Biochemist: This site on a MazG-like nucleotide pyrophosphohydrolase family protein mixes acidic, basic and hydrophobic side chains on a mostly helical surface. How does a nanobody accommodate all three?

The target sequence is: MSVRPPQFQDRHVSSGLNVLEYELMAERADALGRHGTKVEKALEQLRGRAEQGCSPAEREELLDLAADAVWAFFIQREICGLRDQRDIVRRYAIPKEVLARVGIVRRTGS

The starting nanobody is: EVQLVESGGRLVRTGGSLRLSCAASGLTFSSVRMSWFRQAPGKEREVVADITSSGGRTWHADFVKGRFTISRDNAKNTVYLQMNSLKPEDTAVYYCARDLGGLPDALTHWGQGTQVTVSS

Predicted structure:
Amino acid sequence: MSVRPPQFQDRHVSSGLNVLEYELMAERADALGRHGTKVEKALEQLRGRAEQGCSPAEREELLDLAADAVWAFFIQREICGLRDQRDIVRRYAIPKEVLARVGIVRRTGS
Amino acid sequence: EVQLVESGGRLVRTGGSLRLSCAASGLTFSSVRMSWFRQAPGKEREVVADITSSGGRTWHADFVKGRFTISRDNAKNTVYLQMNSLKPEDTAVYYCARDLGGLPDALTHWGQGTQVTVSS
Repeated sequence: MSVRPPQFQDRHVSSGLNVLEYELMAERADALGRHGTKVEKALEQLRGRAEQGCSPAEREELLDLAADAVWAFFIQREICGLRDQRDIVRRYAIPKEVLARVGIVRRTGS
Repeated sequence: EVQLVESGGRLVRTGGSLRLSCAASGLTFSSVRMSWFRQAPGKEREVVADITSSGGRTWHADFVKGRFTISRDNAKNTVYLQMNSLKPEDTAVYYCARDLGGLPDALTHWGQGTQVTVSS
């Protein structure tokens, strides 16, 4: 089976198979958008509490929450075939301190 | 239903300025990150700028940095693109969309776009 659909970024239209591909892409894109929003909100919370002078323990918790959101976002992007994480780090202004925690799962009370 | 209506595009000379507007309805505007993107004839779409849901942070592509500024007014459900120092290569149809994790929401709703033409 060597038939390969063209790689077209336009509307692609035509048959029922193309409609199914669009519906699957739309569901993935919507999920991706929700993950991006969670990162944005977590970073806003982290920055807002830092300006109010949060405790070191509270700061650690906010950093972990942001790192968890970023981790899930990176996974969802990879599922969607998006591999330029440096671009998204710049666009979402993800702090280096948060990135350093991404993928670290060890917490007390497992 | 979600509706996005872009406006403000017109013909201007090189070095000129324009302000584009995008009025949104049918969504909780203050909870979504918004993007501007553009498409010139025969070229792929490209993301120009985006802005967080609160308006607290922005990002601009390198090819427009220092010339374009995205902003939003959540009370009016509107996102803006201030375009200064326009160049002929800025000629394109400009669209706004929800940002979907680095992809504009091209699959659900696009406005009709607004044409910007920059003459030499």

Structural biologist: We can compare each mutant with the template, meaning the best design so far. All structures and outcomes here come from computational prediction, so real binding may differ. Numbering is sequential along each chain, not by an antibody scheme.

Biochemist: What does R33W do in the binder's CDR1?

Structural biologist: It is predicted to weaken binding greatly. R33 hydrogen bonds to the backbone of target R91 and rests against target Y92. With tryptophan, the binder has no reliable placement, perhaps because a rigid ring cannot reproduce arginine's reach and hydrogen bonding.

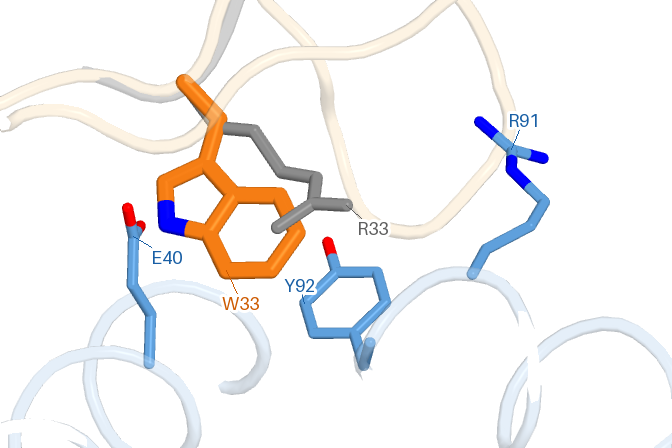
R33W is overlaid on the earlier pose, with the old side chain gray, the new one orange, and target E40, R91 and Y92 blue. The close-ups each come from a single predicted structure, whose polar contacts are dashed; the text follows the consensus of the predictions, so the two can differ.

Biochemist: And G101L, in CDR3?

Structural biologist: The predicted effect is neutral, so the template stays. Leucine keeps glycine's backbone hydrogen bond to target R77 and adds packing against target I88 and Y92. The binder also shifts, and the added contacts bring no clear net benefit.

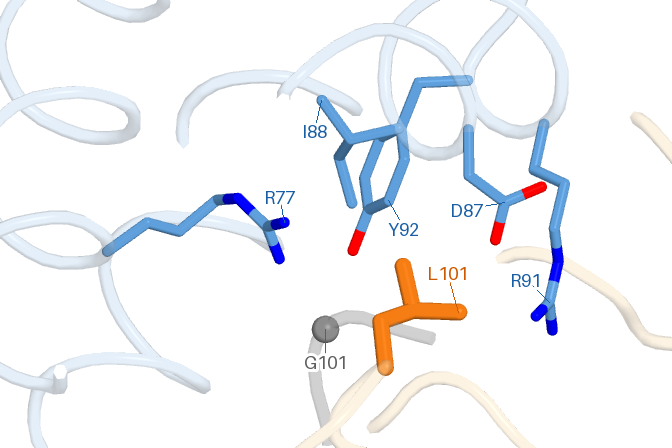
G101L is shown near target R77, I88 and Y92, with the old binder overlaid on the new pose.

Biochemist: What about G101Q together with A106E, also in CDR3?

Structural biologist: The predicted effect is negative. In the template, G101 bonds to target R77, while A106 has no consistent partner. The mutant cannot be placed with confidence. A polar amide may suit the surroundings of target I88 poorly, but either substitution could be responsible.

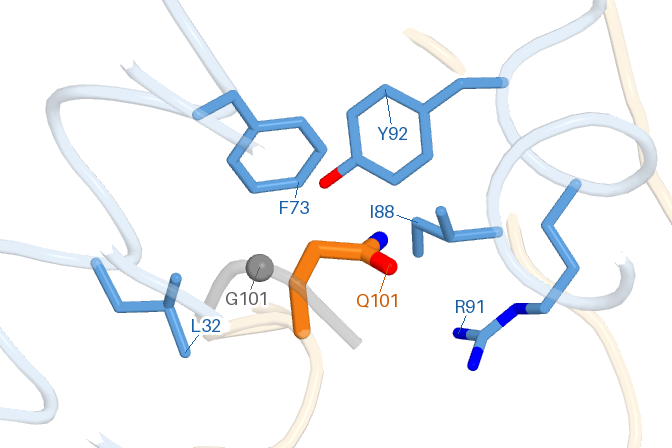
G101Q is overlaid on the earlier pose among target L32, F73, I88, R91 and Y92.

Biochemist: How does R33L fare?

Structural biologist: Predicted binding is much weaker, and no dependable pose emerges. Leucine's short, nonpolar side chain cannot donate arginine's hydrogen bond to the backbone of target R91, which suggests that hydrophobic contact alone is insufficient here.

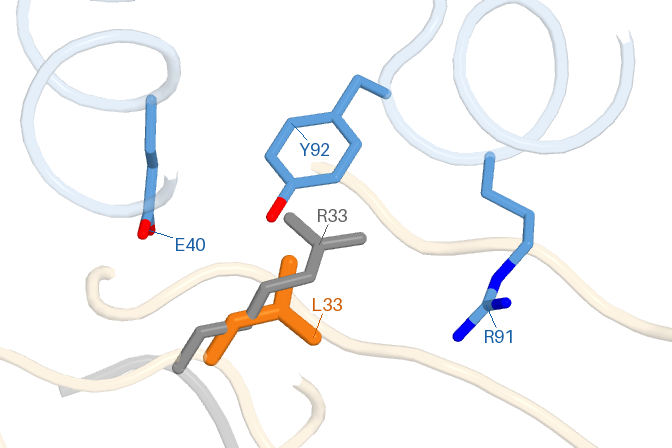
R33L is shown with target E40, R91 and Y92.

Biochemist: What happens with G102P in CDR3?

Structural biologist: It is predicted to weaken binding. G102 only grazes target R77, I88 and R91, and with proline the binder's placement becomes uncertain. Proline restricts the backbone and removes its amide hydrogen, so it may disturb the loop's shape.

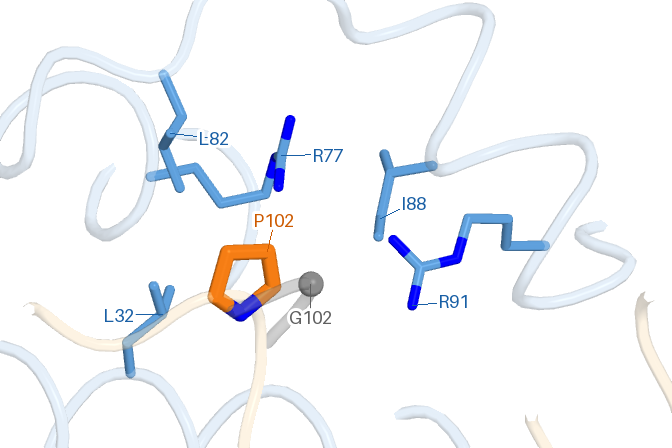
G102P is overlaid on the earlier pose near target L32, R77, L82, I88 and R91.

Biochemist: And S31N in CDR1?

Structural biologist: Predicted binding is essentially unchanged. S31 just brushes target T37, whereas N31 makes a backbone hydrogen bond to it in a shifted pose. That bond apparently adds little overall, and the template keeps serine.

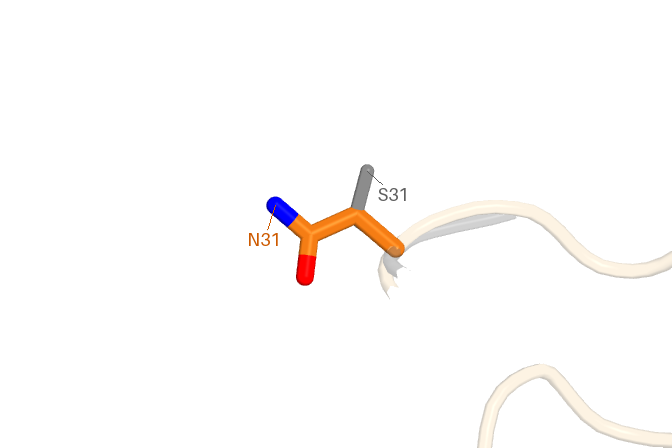
S31N is shown with the old binder overlaid on the new pose and no target residue close enough to draw.

Biochemist: What does reversing a charge with R33E do?

Structural biologist: The predicted effect is strongly negative, with no trustworthy pose. Glutamate cannot replace arginine as a donor to the backbone of target R91, and nearby target E40 may repel it. Like tryptophan and leucine, it lacks the guanidinium group that seems to matter here.

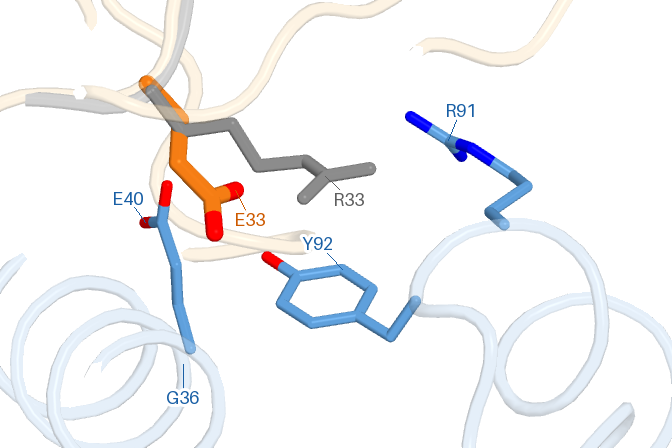
R33E is overlaid on the earlier pose beside target G36, E40, R91 and Y92.

Biochemist: How about G101D?

Structural biologist: That is predicted to weaken binding. G101 bonds through its backbone to target R77, but the mutant gives no reliable arrangement to inspect. Despite the target arginines nearby, taking a carboxylate out of water beside target I88 and Y92 may be too costly.

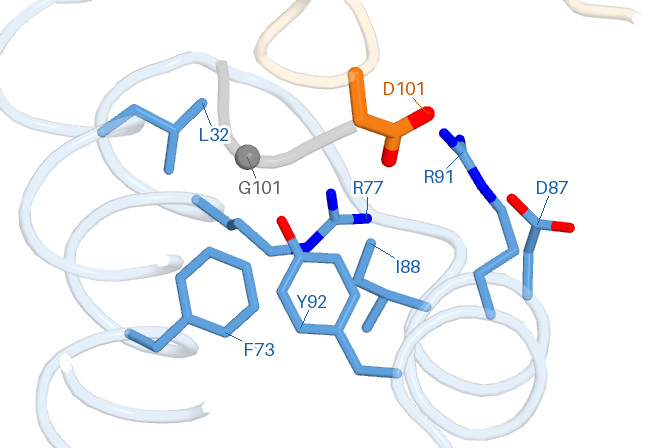
G101D is overlaid on the earlier pose near target R77, D87, I88, R91 and Y92.

Biochemist: In CDR2, what does R57I do?

Structural biologist: It is predicted to strengthen binding, and this mutant becomes the template. R57 lies against target R47, putting like charges together. Isoleucine keeps the packing without the charge, so relief of repulsion is the likely explanation. Elsewhere, binder R33 gains contact with target E40, while binder S53 loses a hydrogen bond to it.

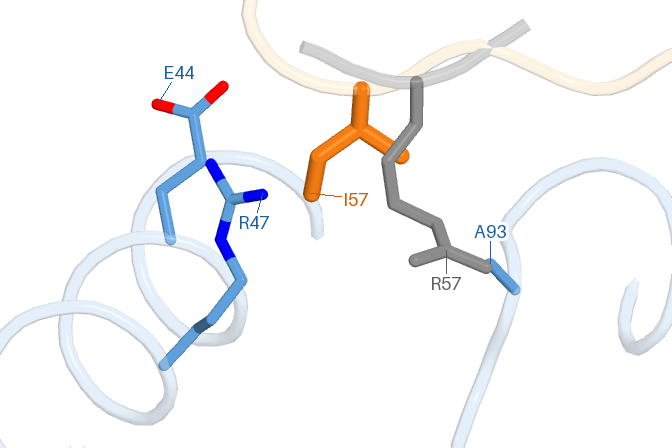
R57I is shown with target E44, R47 and A93.

Biochemist: And T52S, in the same loop?

Structural biologist: The predicted effect is positive, so T52S joins R57I in the template. Both threonine and serine sit against target E40, but the pose shifts, binder S53 regains its hydrogen bond to E40, and binder I57 reaches target L43. Removing a methyl group may let the loop settle more comfortably against the helix.

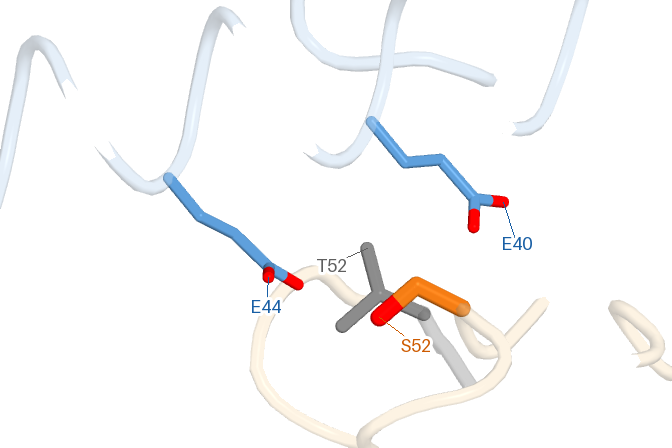
T52S is shown with target E40 and E44.

Biochemist: What comes of L107F in CDR3?

Structural biologist: No clear change in binding is predicted. Leucine contacts target F8 and M25, while phenylalanine spreads over target Y22, M25 and A26. The binder moves and its I57 loses contact with target L43, which may offset the ring's broader packing. The template is unchanged.

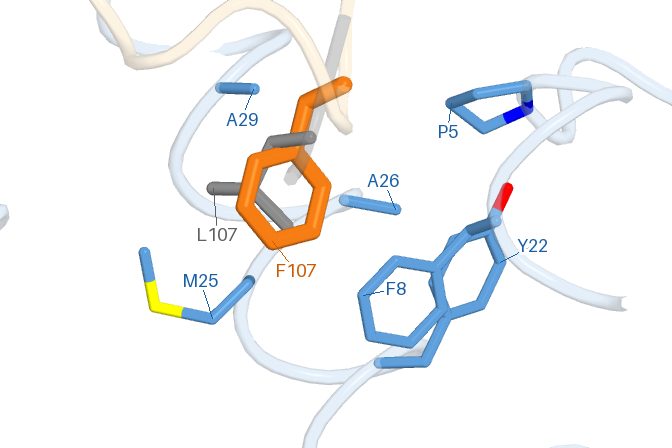
L107F is shown with target P5, F8, Y22, M25, A26 and A29.

Biochemist: What about R33Y combined with D99Q in CDR3?

Structural biologist: Together they are predicted to weaken binding greatly. In this template, R33 forms a salt bridge with target E40 besides contacting target R91 and Y92. Binder D99 forms a salt bridge with R91 and a hydrogen bond with Y92. The mutant removes both charges and has no reliable pose, so the cost of D99Q alone is unknown.

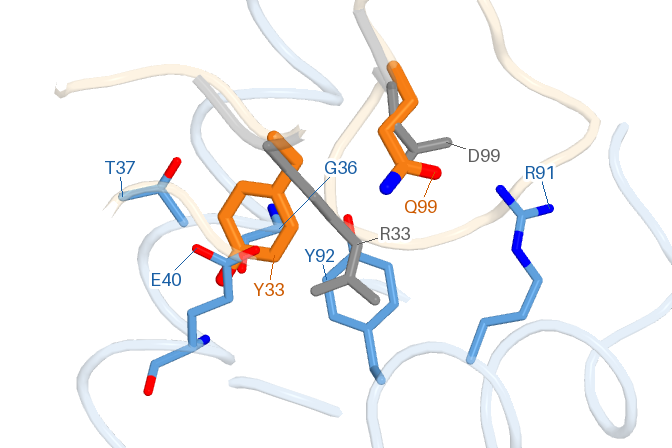
R33Y and D99Q are overlaid on the earlier pose near target T37, E40, R91 and Y92.

Biochemist: How does S35T in CDR1 turn out?

Structural biologist: Its predicted effect is negative. Serine makes only glancing contact with target R91, and threonine has no consistent target contact in the shifted pose. So small a change in contacts does not explain the result.

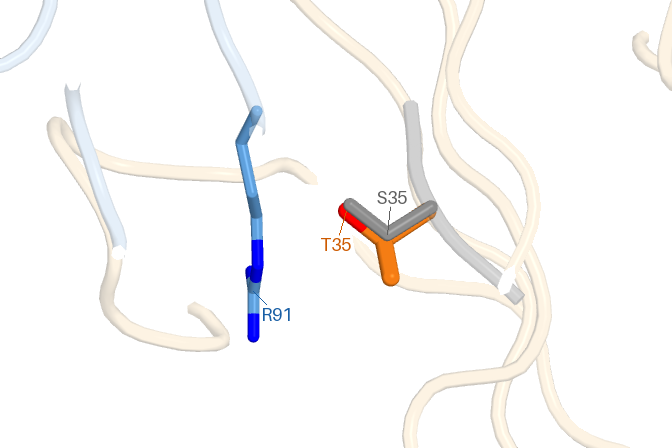
S35T is shown with target R91.

Biochemist: And G101I together with L107F?

Structural biologist: The pair is predicted to strengthen binding, and both enter the template. I101 keeps the backbone bond to target R77 and adds packing against target I88, R91 and Y92. F107 covers target Y22, M25, A26 and A29, where leucine meets F8 and M25. As the pose shifts, binder S31 gains a backbone hydrogen bond to target T37, and binder D99 loses its bond to target Y92. Since L107F alone is neutral on the same template, the gain probably comes from isoleucine's hydrophobic packing, alone or in concert with F107.

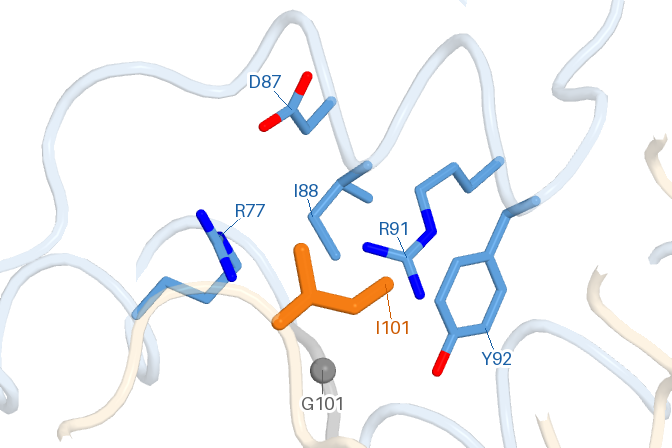
G101I is shown near target R77, I88, R91 and Y92, with the old binder overlaid on the new pose.

Biochemist: What do S52G and F107Y do together?

Structural biologist: Their predicted effect is negative. S52 lies against target E40 and hydrogen bonds to target E44, whereas glycine hardly reaches E40. Y107 retains target Y22 and M25 but loses A26 and A29, although binder I57 gains contact with E40. Removing a hydroxyl from a polar patch or adding one to a nonpolar patch could each be to blame.

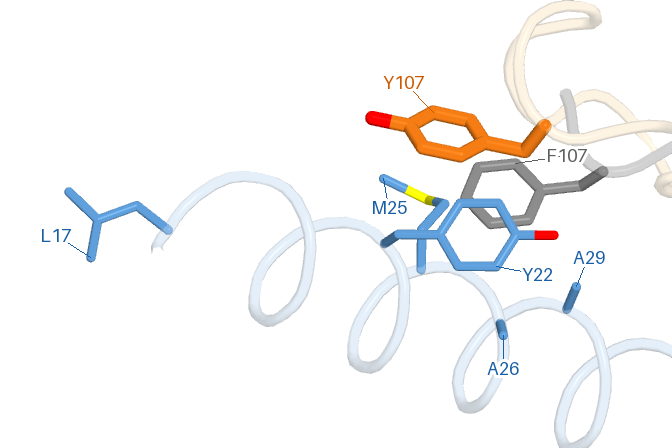
F107Y is shown with target L17, Y22, M25, A26 and A29.

Biochemist: What about I101F?

Structural biologist: Predicted binding weakens sharply. The backbone bond to target R77 survives, but the ring contacts target L32, G33 and F73 instead of I88, R91 and Y92. The pose shifts, and packing is lost between binder D50 and target R91, and between binder L100 and target A29. The ring seems too large for isoleucine's niche.

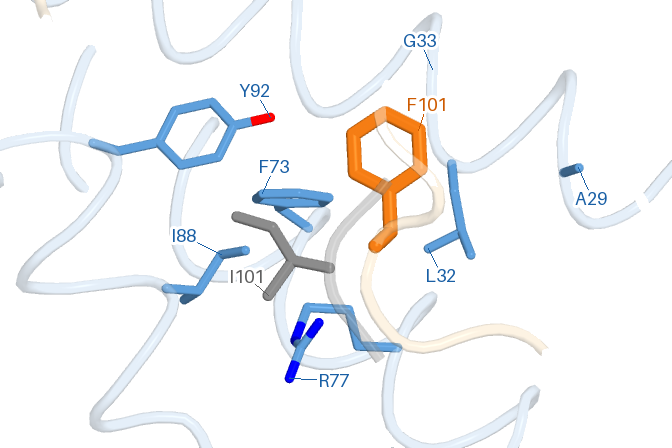
I101F is shown with target L32, G33, F73, R77, I88 and Y92.

Biochemist: And R33W on the current template?

Structural biologist: The predicted effect is again strongly negative. Arginine supplies the salt bridge to target E40, the backbone bond to target R91 and packing against target Y92, while tryptophan leaves the pose unresolved. The gains elsewhere apparently cannot compensate.

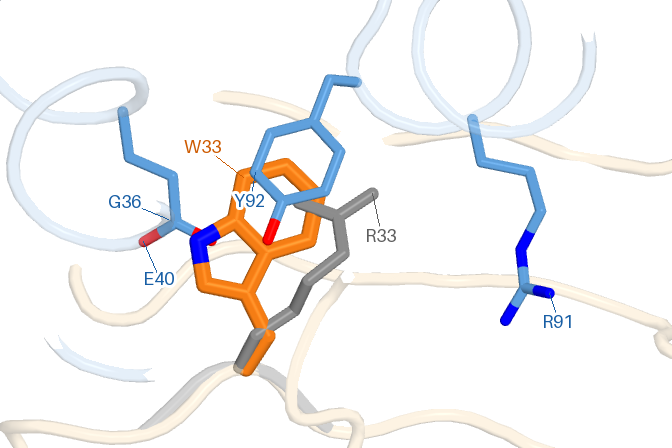
R33W is overlaid on the earlier pose near target G36, E40, R91 and Y92.

Biochemist: Which design comes out best overall?

Structural biologist: The one carrying T52S, R57I, G101I and L107F. Together these are predicted to strengthen binding greatly over the start, though confidence in the modelled interface is only moderate.

Its sequence is: EVQLVESGGRLVRTGGSLRLSCAASGLTFSSVRMSWFRQAPGKEREVVADISSSGGITWHADFVKGRFTISRDNAKNTVYLQMNSLKPEDTAVYYCARDLIGLPDAFTHWGQGTQVTVSS

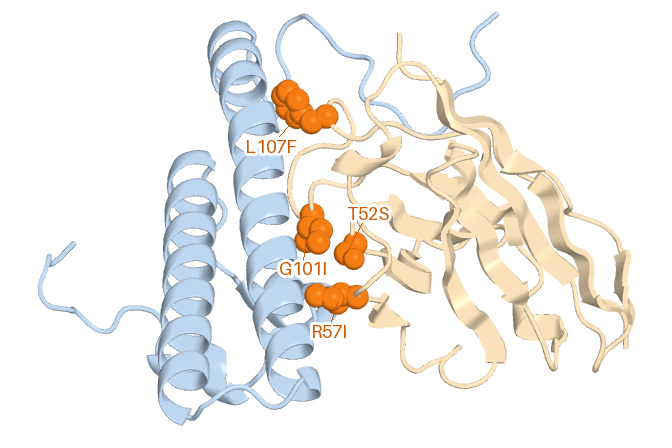
The final complex shows the target in pale blue, the binder in pale orange, and side chains that differ from the start as orange spheres.

Biochemist: So what does this target want from a binder?

Structural biologist: The predictions favor a charged core with well-fitted hydrophobic groups around it. Binder R33 links target E40, R91 and Y92, and every replacement tried fares poorly. Binder D50 and D99 pair with target R91, though neither is tested alone. Serines at binder positions 52 to 54 supply hydrogen bonds to target E40 and E44.

For packing, they favor isoleucine at binder position 57, beside target L43, and isoleucine at 101, against target I88 and Y92, accompanied by binder F107 over target Y22 to A29. They argue against a positive charge at binder position 57, aspartate or a bulky phenyl ring at 101, proline at 102 and threonine at 35.